The target is a dual specificity protein-tyrosine phosphatase from Halomonas, possibly a single domain of it: MKHLFWLIEGALAGRPGPNNAAWDPQELYNGGIRAVLTLNRGYGVDVTSLEAVGIAHKRIPILVQEPPQPDAFEVAWPALEETSRWVWEQIQSGNPVLVHCTHGKDRTGLLLAYILVRYYGLASQEAIAHVRRVRPIALTAVGWEQFANDFLRLCQSESAFEKTVIISSQPTLQS

The starting design is a 70-residue minibinder: SELEQEIIQLFAEVRAGGADLADLERRLAALQRRQRRVRNGRERSTYRRQLNLTEQLLQQKIAEARRRAQ

In silico complex, binder last:
């Protein structure tokens, strides 16, 4: 599918929003997408058309100013908790998820890296590197890489037991 | 850094719940005092943001505990 990149093959993908690069809901469905998560205002997202082909839709805006401001942790945390939980629930239900914002790079990149930290136990820089393997421009806007790394370091788990339990119930992460 | 590791540990304990809330508050205040003395401006600002989020979550846990006691 054009403009779509898989972070976790067959489970979790990202792309630019439809005003940046148009999409066809039927093509998304035929390509395996079963759920779409919108991280911006959703301008140009035709929810009725997505639902008509059997794609679930959720909008949870990530309201971090660009460049990220000093108080951004408090704003980002509730949104990332809610978005990552919804994504993970869809994946665990057998519904591959497509995540987008406007350009599919910074807010999308942050959420994708957060999922790797939270659910796959990766360190902050390792998670960012994984996202950049499939989306090289992720987190490249001014201030985003530093914000993401600083925020994700706070959210890391150091428990080997917790990582083992999470990994045993999750889709395989491509290296 | 040792300070960041202690902040990360405190944050994890606040998230997990079940710990003594008064002890968590005391530890938070101690880390906030240490954070204000960090010489590197970038590190000092990062640790401040981390501690601000930790404090927000701790206050949520304290409020929940007070509601349960009513």
């Amino acid at each position: 599918m054009k403009h779509l990149f898989w972070l976790i093959e067959g489970a979790l993908a990202g792309r630019p929003g439809p005003n940046n690069a148009a999409w066809d809901p039927q093509e998304l469905y035929n390509g395996g997408i079963r759920a779409v998560l919108t991280l911006n205002r959703g301008y140009g997202v035709d929810v009725t058309s997505l639902e008509a082909v059997g794609i679930a839709h959720k909008r949870i805006p990530i309201l971090v100013q660009e460049p990220p401001q000093p108080d951004a942790f408090e704003v980002a945390w509730p949104a990332l908790e809610e978005t990552s939980r919804w994504v993970w629930e869809q994946i665990q239900s057998g519904n591959p998820v497509l995540v987008h914002c406007t350009h599919g790079k910074d807010r999308t990149g942050l959420l994708l890296a957060y999922i790797l930290v939270r659910y796959y136990g990766l360190a902050s820089q390792e998670a960012i590197a994984h996202v950049r393997r499939v989306r090289p421009i992720a987190l490249t806007a001014v201030g985003w890489e530093q914000f993401a790394n600083d925020f994700l370091r706070l959210c890391q788990s150091e428990s080997a037991f917790e990582k083992t339990v999470i990994i045993s119930s999750q889709p395989t992460l491509q290296s | 850094s040792e300070l960041e590791q202690e902040i990360i540990q405190l944050f994890a304990e606040v998230r997990a719940g079940g710990a003594d809330l008064a002890d968590l508050e005391r530890r938070l205040a101690a880390l906030q005092r240490r954070q204000r003395r960090v010489r590197n401006g970038r590190e000092r600002s990062t640790y401040r943001r981390q501690l601000n989020l930790t404090e927000q979550l701790l206050q949520q846990k304290i409020a929940e505990a007070r509601r349960r006691a009513q």

The binder lays its first and third helices against a largely helical surface of the target. At the centre, binder residues Phe11 and Leu53 meet a hydrophobic patch formed by the target's Phe73, Trp77 and Leu154. Around it lie charged target residues, including Glu81, Asp150 and Arg153. All structures and binding effects here are computed estimates that experiments would have to confirm. Each variant is built on the best design so far, called the reference, and compared with it. Substitutions are always in the binder.

The first variant is Phe11Tyr, in helix 1, where the phenylalanine rests against the target's Trp77 and Leu154. Predicted binding drops sharply with this substitution. No reliable bound arrangement emerges, perhaps because the added hydroxyl has no polar partner in these greasy surroundings.

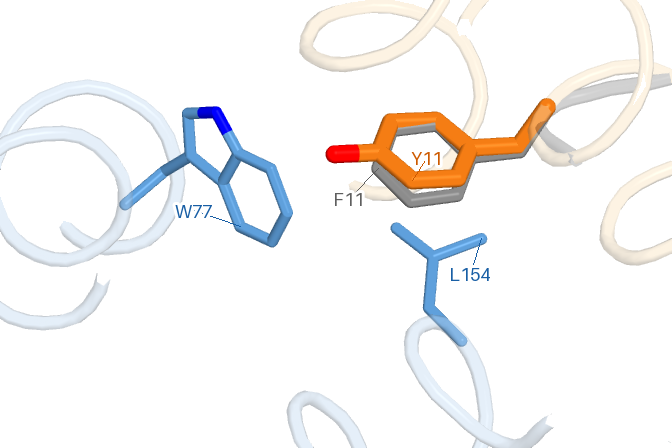
Phe11Tyr overlaid on the reference pose near Trp77 and Leu154, with the old side chain gray, the new one orange and target residues blue. Only one of the repeated predictions is pictured each time, with dashes for its possible hydrogen bonds; the text follows the consensus of the predictions, so the two can differ.

Arg15Leu replaces an arginine that lies against the target's Trp77 and forms a salt bridge with Glu81, close to the like-charged Arg118. Our model estimates that this greatly diminishes binding. The binder cannot be placed with confidence, which suggests that the salt bridge is worth more than relief from the neighbouring positive charge.

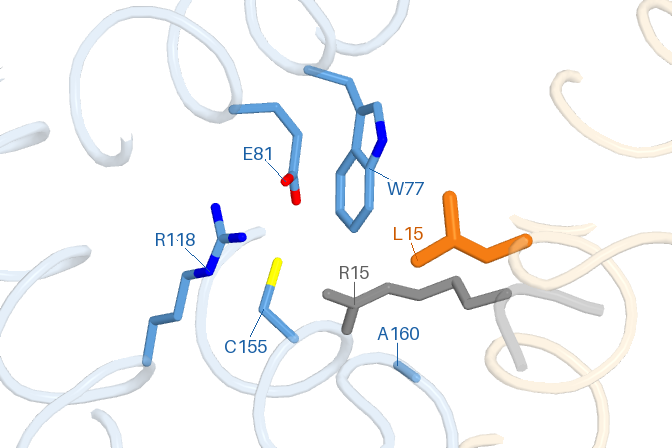
Arg15Leu beside target residues Trp77, Glu81 and Arg118.

Leu53Phe/Gln56Asn alters helix 3, where the leucine contacts the target's Trp77 and the glutamine only grazes Glu74. The pair makes for a better predicted binder and becomes the reference. Phe53 reaches Phe73, Glu74, Trp77 and Leu154, while Asn56 hydrogen-bonds to Glu74. The binder's Gln50 gains a hydrogen bond to the Asp150 backbone, though its Arg42 and Arg49 lose some contacts. Fuller packing and the new hydrogen bonds could both help, and this variant cannot separate them.

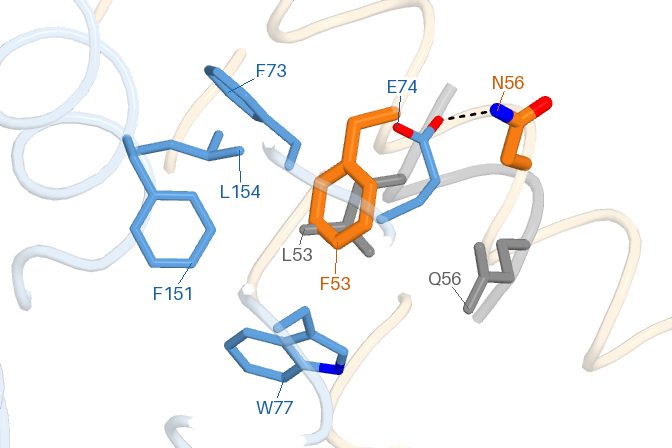
Leu53Phe/Gln56Asn with target residues Phe73, Glu74, Trp77 and Leu154.

Gln50His changes the residue making that backbone hydrogen bond, which also touches the target's Phe73 and Leu154. Relative to the reference, it is expected to bind worse. Histidine still hydrogen-bonds to Asp150 and contacts Arg153 and Leu154, but the binder shifts and its Thr46 loses hold of Asp150. A rigid ring may fit less easily here than a flexible amide.

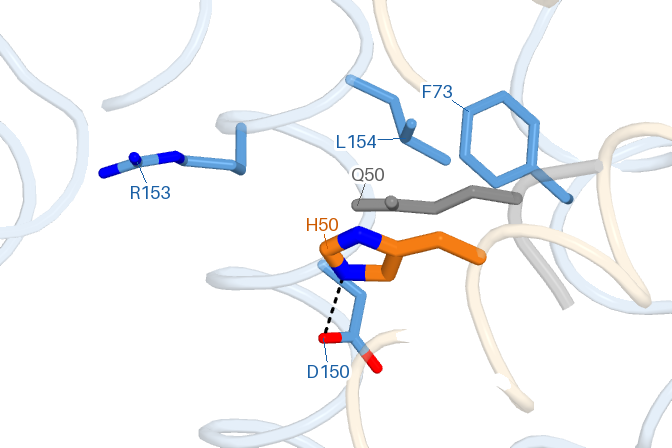
Gln50His among target residues Phe73, Asp150, Arg153 and Leu154.

Glu4Ala shortens a helix 1 residue that forms a salt bridge with the target's Arg153. Given this substitution, computed binding falls. Alanine hardly reaches the arginine, so the missing charge pair is the likely cost.

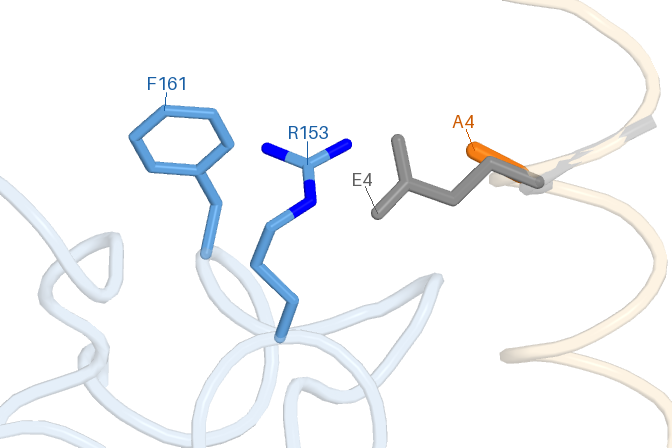
Glu4Ala near target residues Arg153 and Phe161.

In Ile8Tyr/Arg42Gln, the original isoleucine leans on the target's Arg153 and the arginine just brushes Gln146. Our model estimates much weaker binding for the pair and finds no convincing complex. Tyrosine may crowd the interface, or the lost positive charge may matter, but neither substitution can be singled out.

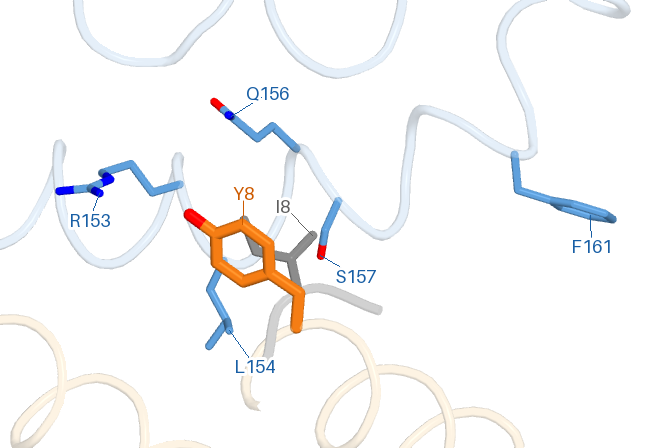
Ile8Tyr from the Ile8Tyr/Arg42Gln variant, near target residues Arg153, Leu154 and Phe161.

Glu4Lys reverses the charge of the glutamate paired with the target's Arg153. It makes for a far worse predicted binder, with no dependable pose. Alanine only removes an attraction, whereas lysine probably adds repulsion, which would explain the larger penalty.

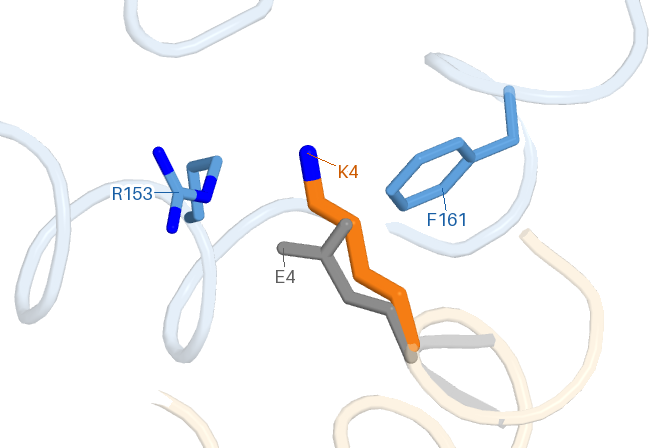
Glu4Lys overlaid on the reference pose, with target residues Arg153 and Phe161.

Phe11Trp enlarges a ring that, in the current reference, touches the target's Trp77, Leu154 and Cys155. This variant probably binds far worse, and its placement is uncertain. Taken with the tyrosine result, this suggests a snug site with little room beyond a phenyl ring.

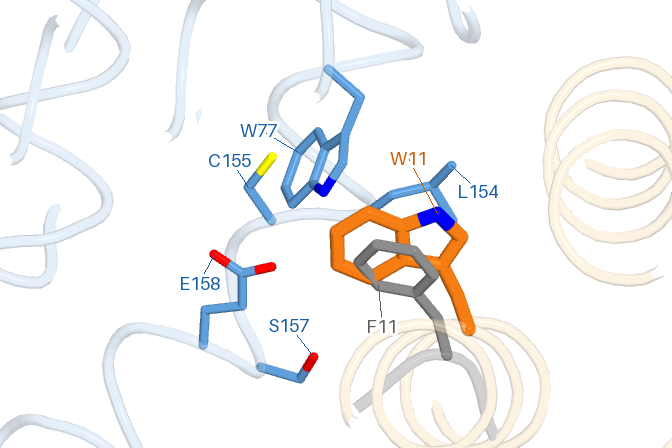
Phe11Trp beside target residues Trp77, Leu154 and Cys155.

Phe53Tyr adds a hydroxyl to the ring lying among the target's Phe73, Glu74, Trp77 and Leu154. Modelled binding drops steeply. The binder shifts, and the tyrosine leaves Glu74 and Trp77 to sit against Phe73, Asp150 and Leu154, while the binder's Thr46 parts from Asp150. The hydroxyl seems hard to accommodate where the phenylalanine sits.

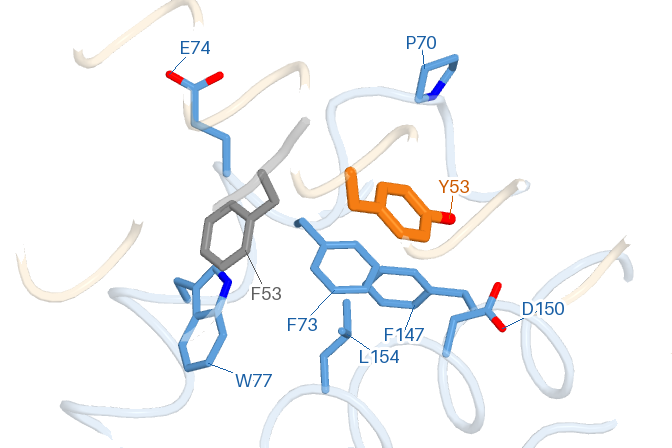
Phe53Tyr with target residues Phe73, Glu74, Trp77, Asp150 and Leu154.

Phe53Val/Thr54Leu replaces the same ring together with its neighbour, a threonine at the edge of contact with the target's Leu154. Our model estimates a large loss of binding and yields no trustworthy pose. Valine is probably too short to span the patch, although the leucine may contribute too.

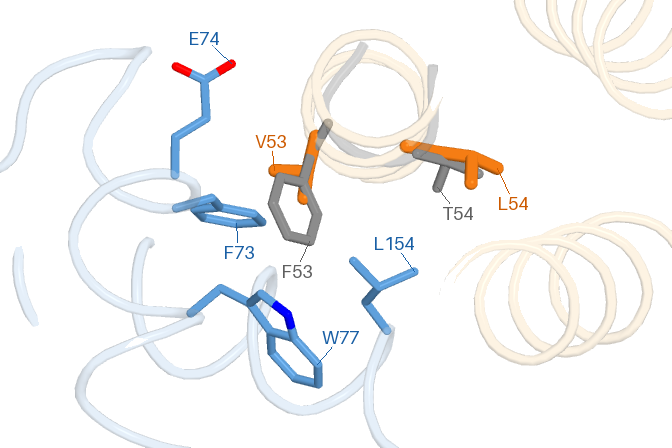
Phe53Val/Thr54Leu near target residues Phe73, Glu74, Trp77 and Leu154.

Gln5Arg changes a helix 1 glutamine that only skims the target's Phe161. Against the target, it makes for a better predicted binder, and it joins the reference. The arginine lies against Phe161 and forms salt bridges with Glu158 and Glu162. Its long, positively tipped side chain appears well suited to an aromatic ring flanked by acids.

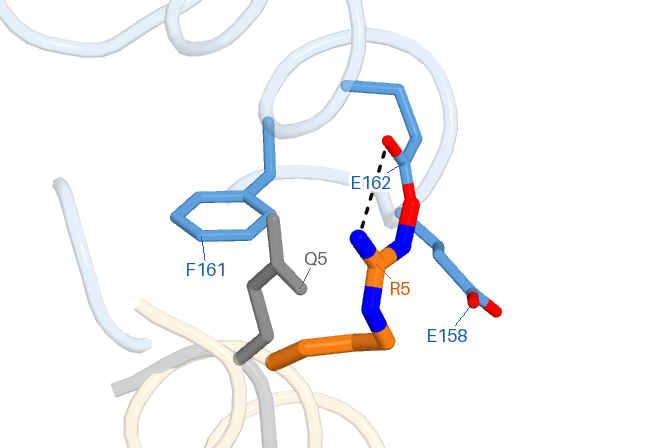
Gln5Arg with target residues Glu158, Phe161 and Glu162.

Phe53Tyr/Leu57Asp combines the tyrosine at the central patch with replacement of a leucine that lightly touches the target's Trp77. Relative to the reference, the pair is expected to bind far worse, and no clear pose results. Tyrosine alone already carries a heavy predicted penalty, so the aspartate's own effect is unknown.

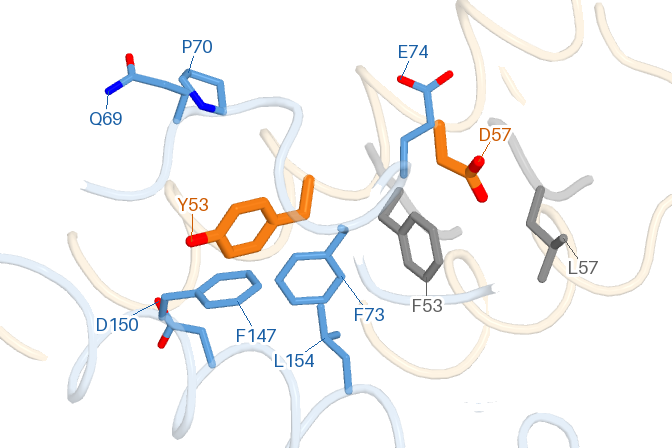
Phe53Tyr/Leu57Asp near target residues Phe73, Glu74 and Leu154.

Arg15Met revisits the arginine that contacts the target's Trp77 and Glu81 and now also hydrogen-bonds to Tyr114. With methionine here, predicted binding falls a long way. The Trp77 contact survives, but both polar interactions vanish, and the binder's Ile8 and Phe11 lose touch with Phe161 and Cys155, respectively. As with leucine, a hydrophobic chain apparently cannot stand in for the charged tip.

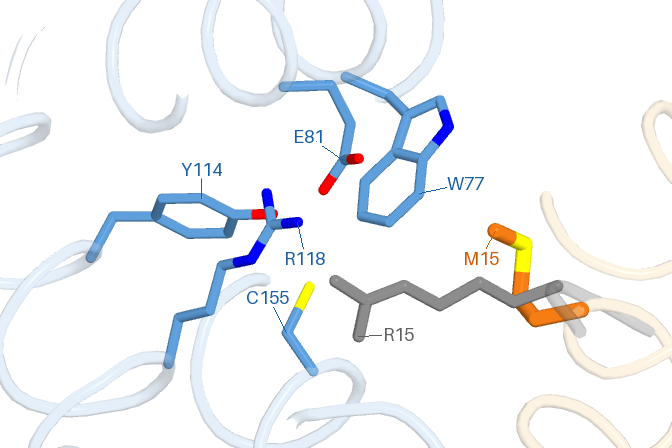
Arg15Met among target residues Trp77, Glu81, Tyr114 and Arg118.

Arg5Phe replaces the arginine that bridges the target's Glu158 and Glu162 and rests on Phe161. Our model estimates that binding is greatly diminished. The ring touches all three residues, and the binder's Gln9 picks up a hydrogen bond to Glu158, but the salt bridges are gone. Covering two carboxylates with a nonpolar group is probably a poor exchange.

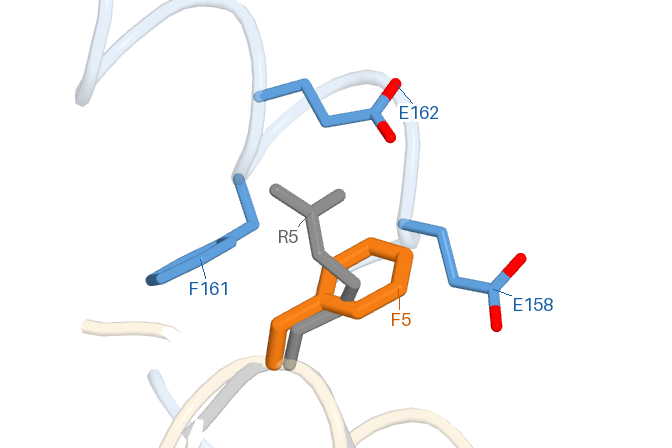
Arg5Phe with target residues Glu158, Phe161 and Glu162.

Gln9Arg sits one helical turn beyond position 5, where the glutamine has no lasting contact with the target. It makes for a better binder in the prediction and is carried forward. The arginine forms a salt bridge with Glu158, likely drawing more benefit from this acidic edge.

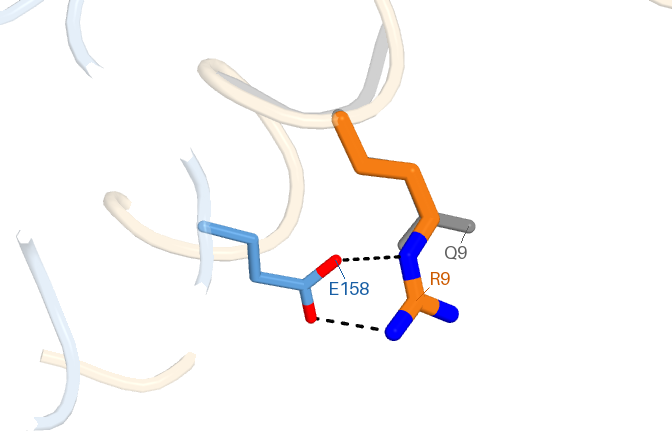
Gln9Arg and target residue Glu158.

Glu4Phe/Phe11Ile changes the glutamate that pairs with the target's Arg153 and now touches Phe161, along with the ring against Trp77, Leu154 and Cys155. This variant probably binds far worse than the reference, and no credible complex is found. Losing either the salt bridge or the aromatic packing could be responsible.

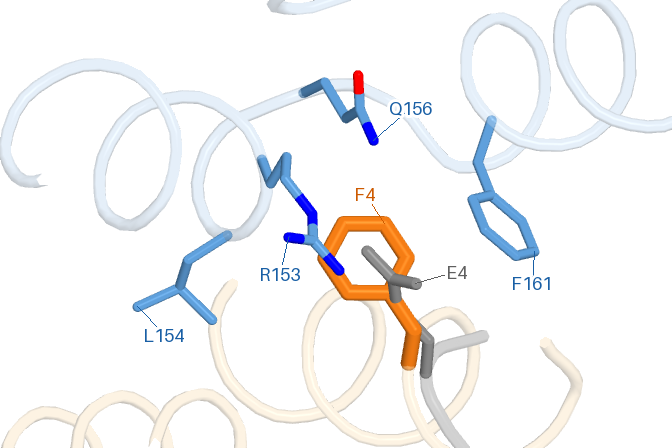
Glu4Phe overlaid on the reference pose, near target residues Arg153, Leu154 and Phe161.

Gln50Tyr replaces the glutamine that hydrogen-bonds to the target's Asp150 backbone and contacts Leu154. Computed binding drops heavily, leaving the pose unresolved. Tyrosine is larger than histidine and fares worse, consistent with limited room for rings here.

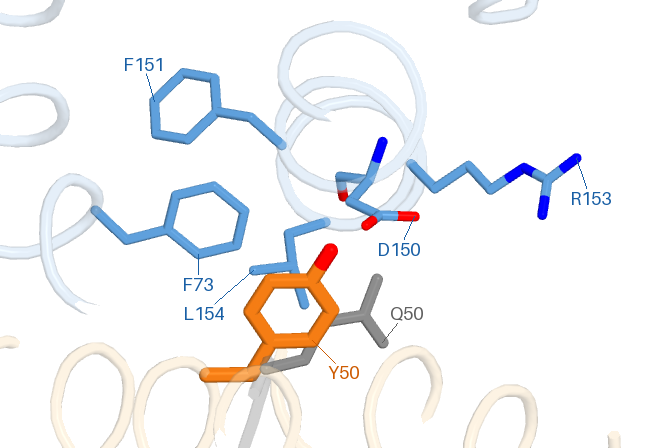
Gln50Tyr among target residues Phe73, Asp150, Arg153 and Leu154.

Phe53Leu restores the starting residue at the position touching the target's Phe73, Glu74, Trp77 and Leu154, while keeping Asn56. Our model estimates that this weakens binding. Leucine reaches the same four residues, so contact partners alone do not explain the difference, though in helix 1 the binder's Arg5 loses its Glu162 salt bridge and Phe11 its Cys155 contact. The phenyl ring may fill the space better, and this reversal supports giving it some credit for the earlier paired gain.

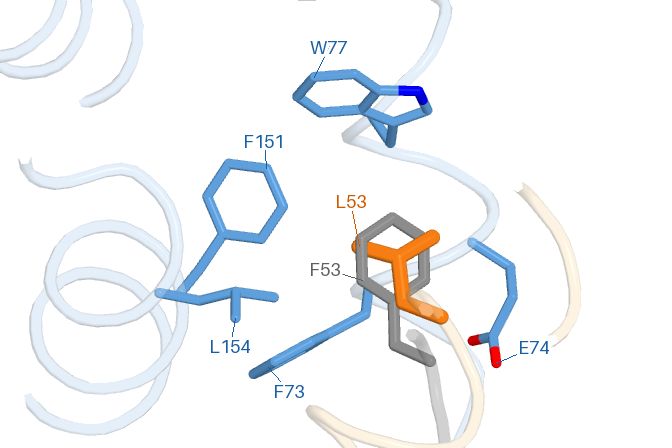
Phe53Leu with target residues Phe73, Glu74, Trp77 and Leu154.

The best design overall carries Gln5Arg/Gln9Arg/Leu53Phe/Gln56Asn. It is predicted to bind far better than the starting design, with a confidently modelled interface.

Its sequence is: SELEREIIRLFAEVRAGGADLADLERRLAALQRRQRRVRNGRERSTYRRQLNFTENLLQQKIAEARRRAQ

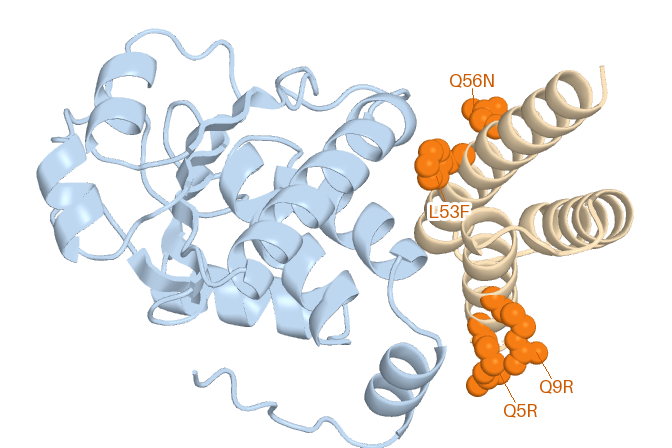
The final complex, with the target pale blue, the binder pale orange and the side chains that differ from the start shown as orange spheres.

For this target, the predictions favor a closely fitted hydrophobic centre with complementary charges around it. Phenylalanines at binder positions 11 and 53 cover the patch around the target's Trp77 and Leu154. Tyrosine is disfavored at both, as are the larger tryptophan at 11 and the smaller leucine at 53.

Along helix 1, they favor glutamate at 4 facing the target's Arg153, arginine at 15 reaching Glu81 and Tyr114, and arginines at 5 and 9 facing the acidic edge of Glu158 and Glu162. Along helix 3, they favor glutamine over rings at 50, where it hydrogen-bonds to the Asp150 backbone. The binder's Thr46 and Asn56 add hydrogen bonds to Asp150 and Glu74, though neither is tested alone. The main things to avoid are hydroxyls or excess bulk in the centre, a positive charge opposite Arg153, and nonpolar side chains in place of the salt bridges at 4, 5 and 15.